Side chain swaps in a nanobody designed against GrpE

The target was the nucleotide exchange factor GrpE from Nitrososphaeria, possibly just one domain of it: MTYEDLIHDSITFFENAQKRTMEKIEQTERESTKLQLNKELEAFEHLKGYWNQEKLRLELNKKYSSS

The starting nanobody, numbered sequentially like the target and not by an antibody scheme, was: EVQLVESGGGLVQPGGSLRLSCAASGRTSSIEAMGWFRQAPGKGRELVASILSFSDRGYYPDSVEGRFTISRDNAKRMVYLQMNSLRAEDTAVYYCAAYTGDEDGPAYIYWGQGTQVTVSS

The site was a mostly helical surface where the target's Phe13, Phe14, Phe44, Leu47, Tyr50 and Trp51 lay among polar residues such as Gln36, Glu40 and His46. The nanobody met it with its CDR loops and part of its framework. All structures and binding effects here were computed rather than measured, so they may be mistaken. Each mutant was made from the best design so far, called the parent, and compared with it.

With F54Y installed, the nanobody was predicted to be an equivalent binder. In CDR2, Phe54 had rested against the target's Gln36, Lys39, Glu40 and Ala43, with a backbone hydrogen bond to Gln36. Tyrosine packed only on Gln36 and Lys39 and bonded to the Lys39 backbone instead, apparently an even trade. The parent stayed.

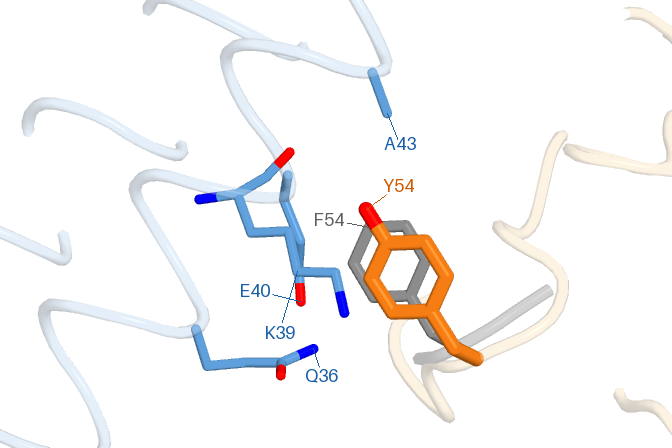
F54Y beside target Gln36, Lys39, Glu40 and Ala43, with the old side chain gray, the new one orange and target residues blue. Throughout, dashed lines are the polar contacts of just the one model drawn; the discussion ignores those that don't recur across predictions.

Binding computed for E32G was essentially unaltered. Glu32 in CDR1 had touched and hydrogen bonded to the target's His46, whereas glycine made no lasting contact. That suggested the bond was worth little, as is common when a polar group must give up water to form one.

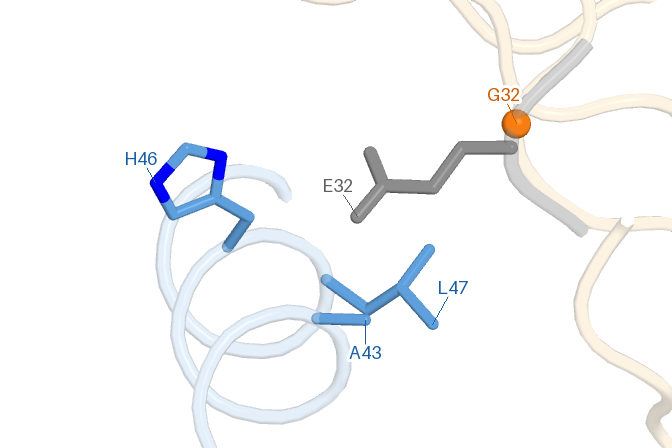
E32G with target Ala43, His46 and Leu47.

Predicted affinity following Y59W turned out about the same. Tyr59 in CDR2 had packed against the target's Phe13, Ala17 and Phe44 and hydrogen bonded to Thr21 and Glu40. Tryptophan kept the packing and reached Arg20, but those bonds went, as did the salt bridge from binder Glu65 to target Arg20. The larger ring may have just paid for the polar losses.

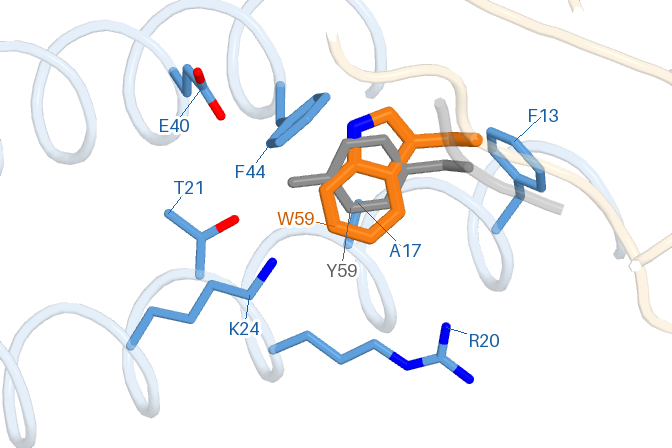
Y59W among target Phe13, Ala17, Arg20, Thr21, Glu40 and Phe44.

The E32D mutant retained the parent's modelled affinity. Aspartate kept the charge but, being a carbon shorter, lost steady contact with the target's His46. Again, an acid at this CDR1 position seemed to contribute little.

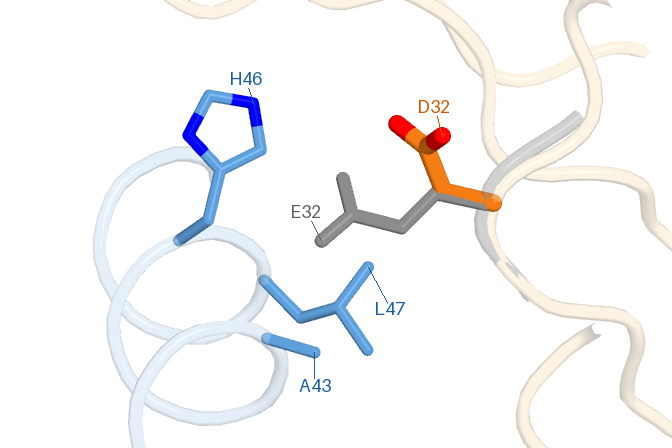
E32D near target Ala43, His46 and Leu47.

Carrying S50Q and S55N, both in CDR2, the modelled complex appeared as stable as the parent's. Gln50 extended serine's contact with target Phe13 to Phe14, and Asn55 preserved the hydrogen bond to target Glu40. The backbones of binder Asp102 and Gly105 gained bonds to target His46. Against that, binder Glu32 and Leu47 stopped packing on target His46 and Phe14 respectively, and binder Tyr59 lost its bond to target Thr21. Neither swap was kept.

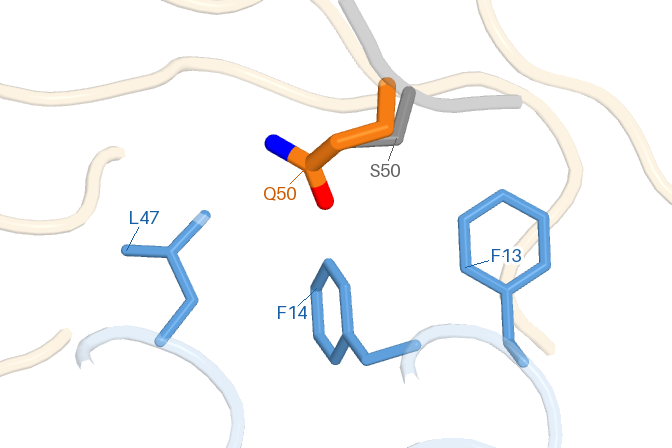
S50Q with target Phe13, Phe14 and Leu47.

With L52P and Y99G installed, the nanobody was predicted to be a far inferior binder. Leu52 in CDR2 had sat against the target's Glu40, Ala43 and Phe44. Tyr99 in CDR3 had covered target Phe14, Leu47 and Trp51 and hydrogen bonded to that tryptophan. The mutant could not be placed reliably on the target. Proline may have distorted its loop and glycine may have left a cavity, but their effects could not be separated.

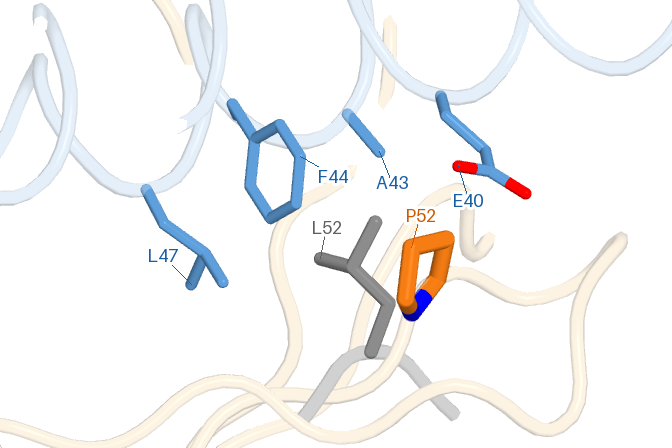
L52P beside target Glu40, Ala43, Phe44 and Leu47.

Binding computed for S50R was far weaker. The small Ser50 had lain against the target's Phe13, and with arginine no trustworthy binding geometry emerged. Since glutamine had been tolerated, the likely trouble was forcing a still longer, charged side chain against aromatic rings.

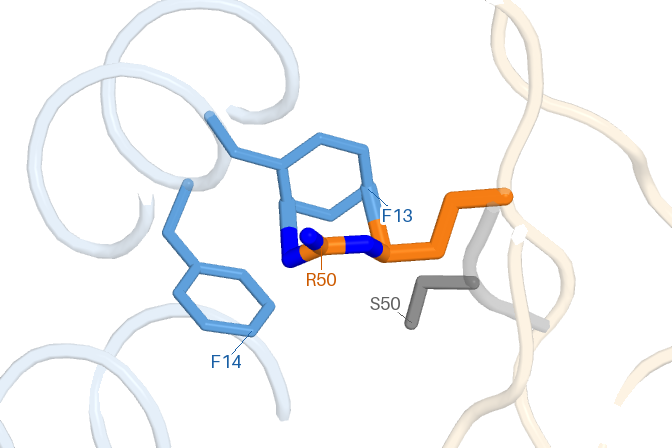
S50R facing target Phe13 and Phe14.

Expected affinity following R57G came out about unchanged. Arg57 in CDR2 had formed a salt bridge with the target's Glu40 while lying against the similarly charged Lys24. Glycine gave all that up, and binder Glu32 also stopped packing on target His46. The attraction and repulsion may have roughly cancelled, and the parent kept its arginine.

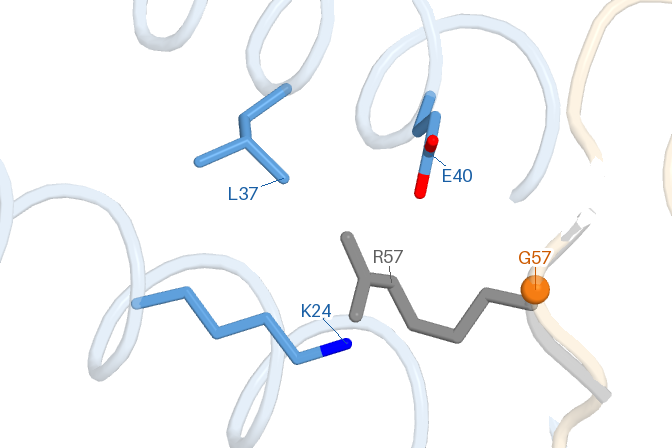
R57G with target Lys24, Leu37 and Glu40.

The L52Y mutant had greatly diminished predicted affinity versus the parent. Leucine had fitted against the target's Glu40, Ala43 and Phe44, but tyrosine yielded no dependable pose to inspect. Its bulk, its hydroxyl or both might have suited that largely nonpolar spot poorly.

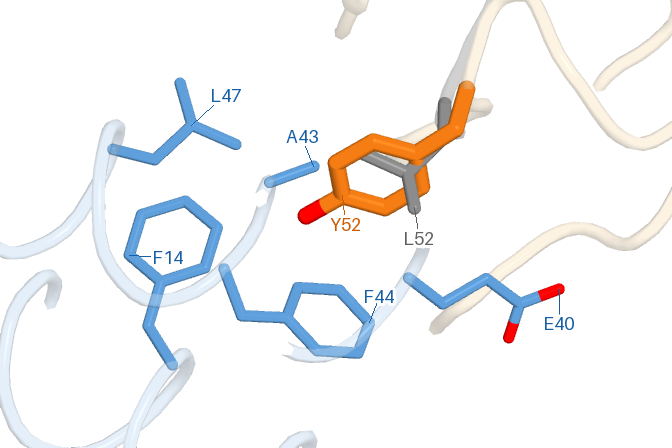
L52Y among target Phe14, Glu40, Ala43, Phe44 and Leu47.

Carrying E32L, the modelled complex appeared more stable than the parent's. Leucine gave up the hydrogen bond to the target's His46 but still leaned on that residue and also reached target Leu47. Glycine and aspartate had made no difference here, so the gain probably came from added hydrophobic packing more than from removing glutamate. This mutant became the parent.

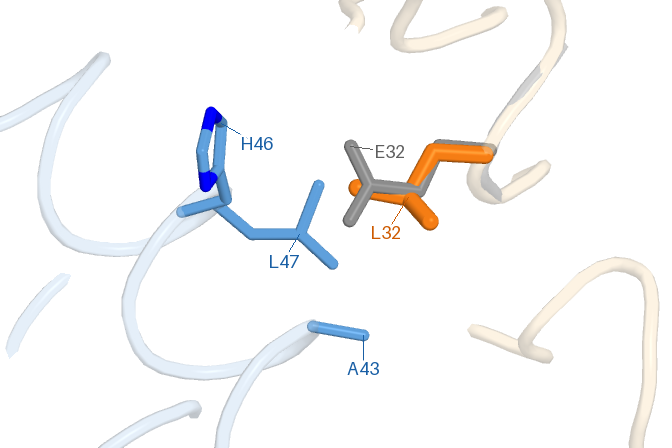
E32L beside target Ala43, His46 and Leu47.

With L52R installed, the nanobody was expected to be a much poorer binder. Leucine's fit against the target's Glu40, Ala43 and Phe44 gave way to a complex too uncertain to interpret. Although Glu40 offered a possible partner, burying a charge beside the alanine and phenylalanine plausibly cost too much.

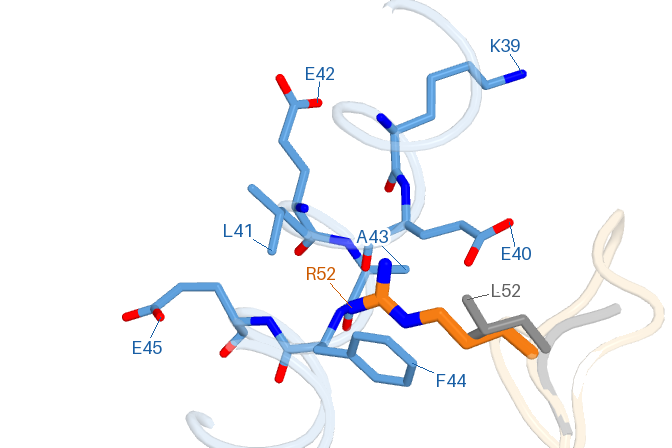
L52R laid onto the parent's pose, with target residues Lys39 through Glu45.

Binding computed for F54K with Y108R was weaker. Phe54 had packed along the target's Lys39, Glu40 and Ala43 and made a backbone bond to Gln36, whereas lysine merely grazed Gln36. In CDR3, residue 108 only brushed target Tyr50 before and after. Losing the ring at 54 looked the likelier cause, though neither swap was tested alone.

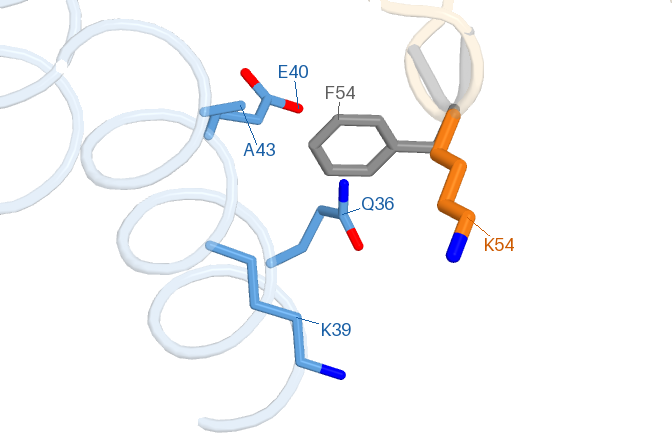
F54K with target Gln36, Lys39, Glu40 and Ala43.

Predicted affinity following S55T and R57F turned out far lower. Thr55 touched the target's Glu40 without serine's hydrogen bond. Arg57 had been near target Lys24, which Phe57 hardly reached, and binder Tyr59 lost its bond to target Thr21. Disturbed hydrogen bonding around CDR2 may have contributed, but these modest changes did not fully explain so large a drop.

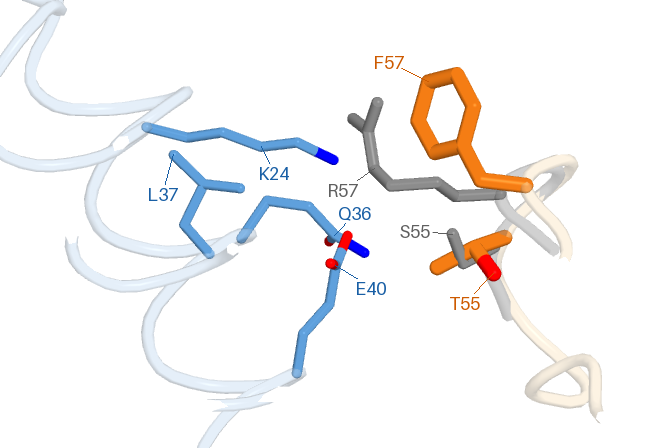
S55T and R57F near target Lys24, Gln36, Leu37 and Glu40.

F54Y, now made in the parent containing Leu32, had diminished modelled affinity. Tyrosine again exchanged the backbone bond to the target's Gln36 for a bond to the Lys39 backbone, and it packed on Lys39 and Glu40 but not Ala43. The same swap had been neutral earlier, and the contacts did not clearly show why the background mattered.

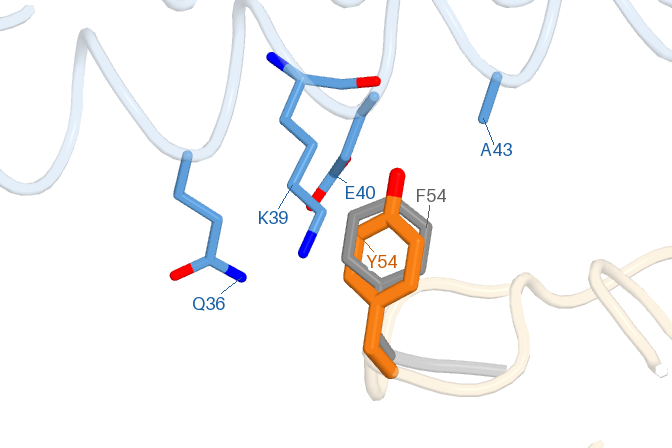
F54Y alongside target Gln36, Lys39, Glu40 and Ala43.

Carrying L52F, the computed complex appeared as stable as the parent's. Phenylalanine kept leucine's contacts with the target's Glu40, Ala43 and Phe44 and added target Leu47. Elsewhere, binder Trp111 met target Leu6 and binder Leu47 made a backbone bond to target Asp9, though binder Glu46 came near that like charge. Since a ring could fit at 52, tyrosine's problem had probably been its hydroxyl. Leucine stayed.

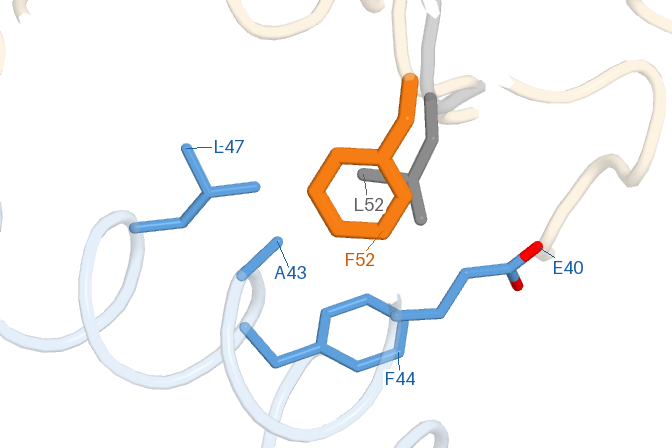
L52F with target Glu40, Ala43, Phe44 and Leu47.

With A107V installed, the nanobody was predicted to be a superior binder. Ala107 in CDR3 had touched only the target's Tyr50, while valine spanned Tyr50 and His46. Its branched side chain presumably filled space beside those rings while adding little flexibility. The swap joined E32L in the new parent.

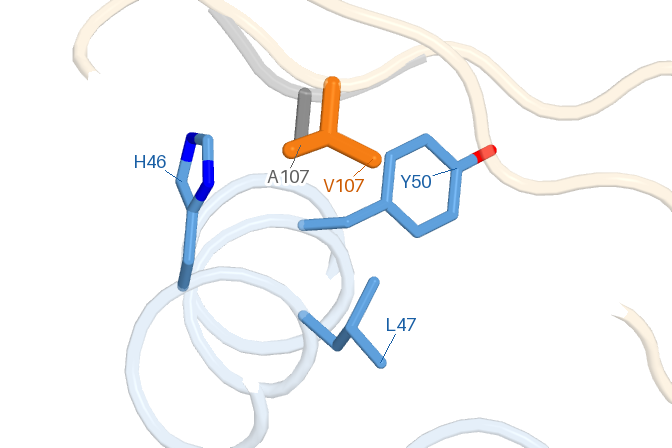
A107V beside target His46, Leu47 and Tyr50.

Binding computed for S50I was about level with the parent's. Isoleucine contacted the target's Phe14 as well as serine's partner Phe13. Binder Leu47 regained target Phe14 and binder Tyr59 its bond to target Glu40, but binder Tyr99 stopped packing against target Trp51. The gains and the loss seemed to offset, and serine stayed.

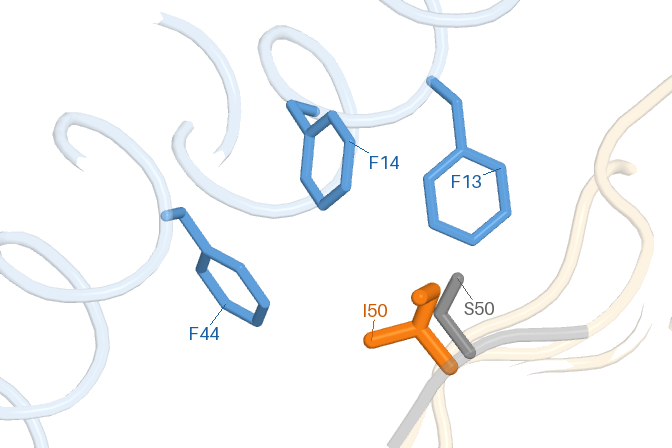
S50I facing target Phe13, Phe14 and Phe44.

Modelled affinity following G105N turned out much the same. The backbone of Gly105 in CDR3 had hydrogen bonded to the target's His46, and asparagine held no persistent contact. New packing of binder Leu32 on target Ala43 and binder Glu103 on target His46 may have compensated. The swap was not carried forward.

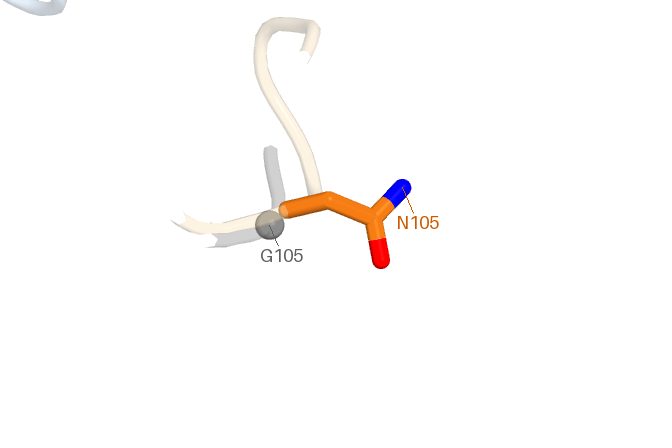
G105N, with no target residue close enough to be drawn.

The mutant combining R57T and G101Y had improved predicted affinity over the parent. Thr57 barely reached the target's Lys24, shedding both arginine's repulsion there and its salt bridge to Glu40. In CDR3, where Gly101 had made no steady contact, tyrosine packed against and hydrogen bonded to target His46, which lost its bond to binder Gly105. Binder Leu32 and Ser50 also picked up target Ala43 and Phe14 respectively. The neutral R57G result hinted that Tyr101 mattered more, but neither swap was isolated. Both were kept.

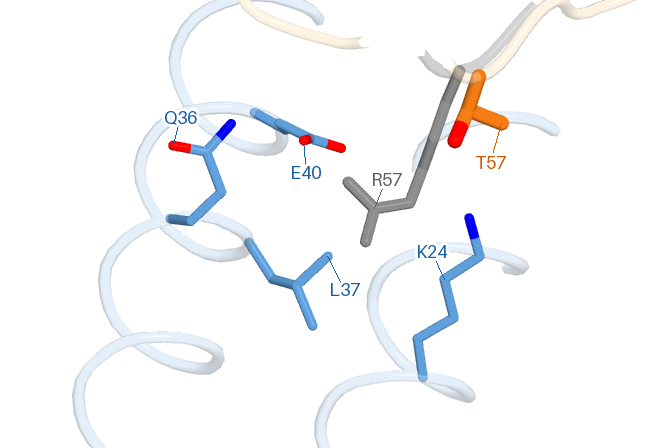
R57T near target Lys24, Gln36, Leu37 and Glu40.

The best design carried E32L, R57T, G101Y and A107V, had a confidently modelled interface, and was predicted to bind far better than the start: EVQLVESGGGLVQPGGSLRLSCAASGRTSSILAMGWFRQAPGKGRELVASILSFSDTGYYPDSVEGRFTISRDNAKRMVYLQMNSLRAEDTAVYYCAAYTYDEDGPVYIYWGQGTQVTVSS

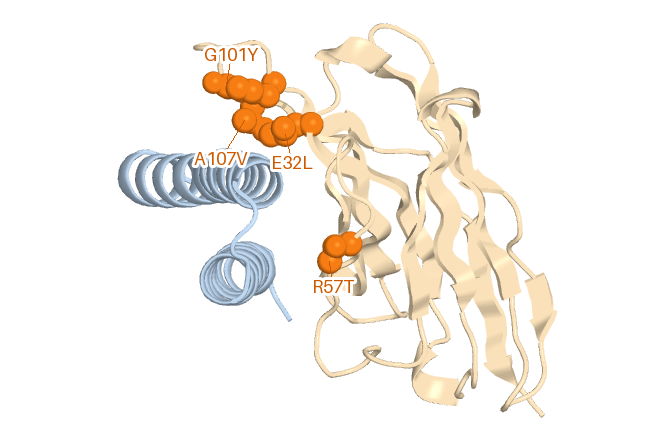
The whole final complex, with the target pale blue, the binder pale orange and the side chains changed by E32L, R57T, G101Y and A107V as orange spheres.

Overall, the predictions favored a binder that covered this target's helices with nonpolar and aromatic side chains. The binder's Phe37, Leu47, Tyr59 and Tyr99 lay over the patch around target Phe13, Phe14 and Trp51, although the framework residues were never varied and Tyr99 was never changed alone. Along target Glu40 and Ala43, the preferred CDR2 had leucine or phenylalanine at 52, phenylalanine at 54, and probably a small hydrogen bonding residue at 55. Every improvement included new packing around target His46 and Leu47, from leucine at binder position 32, valine at 107, or tyrosine at 101 paired with threonine at 57.

The predictions disfavored arginine at binder positions 50 and 52, tyrosine at 52 and, less consistently, tyrosine at 54. They also disfavored the pairs L52P with Y99G, F54K with Y108R, and S55T with R57F. The polar contacts of the binder's Glu32 and Arg57 appeared dispensable, so the predictions favored preserving the hydrophobic center and extending close packing outward from it.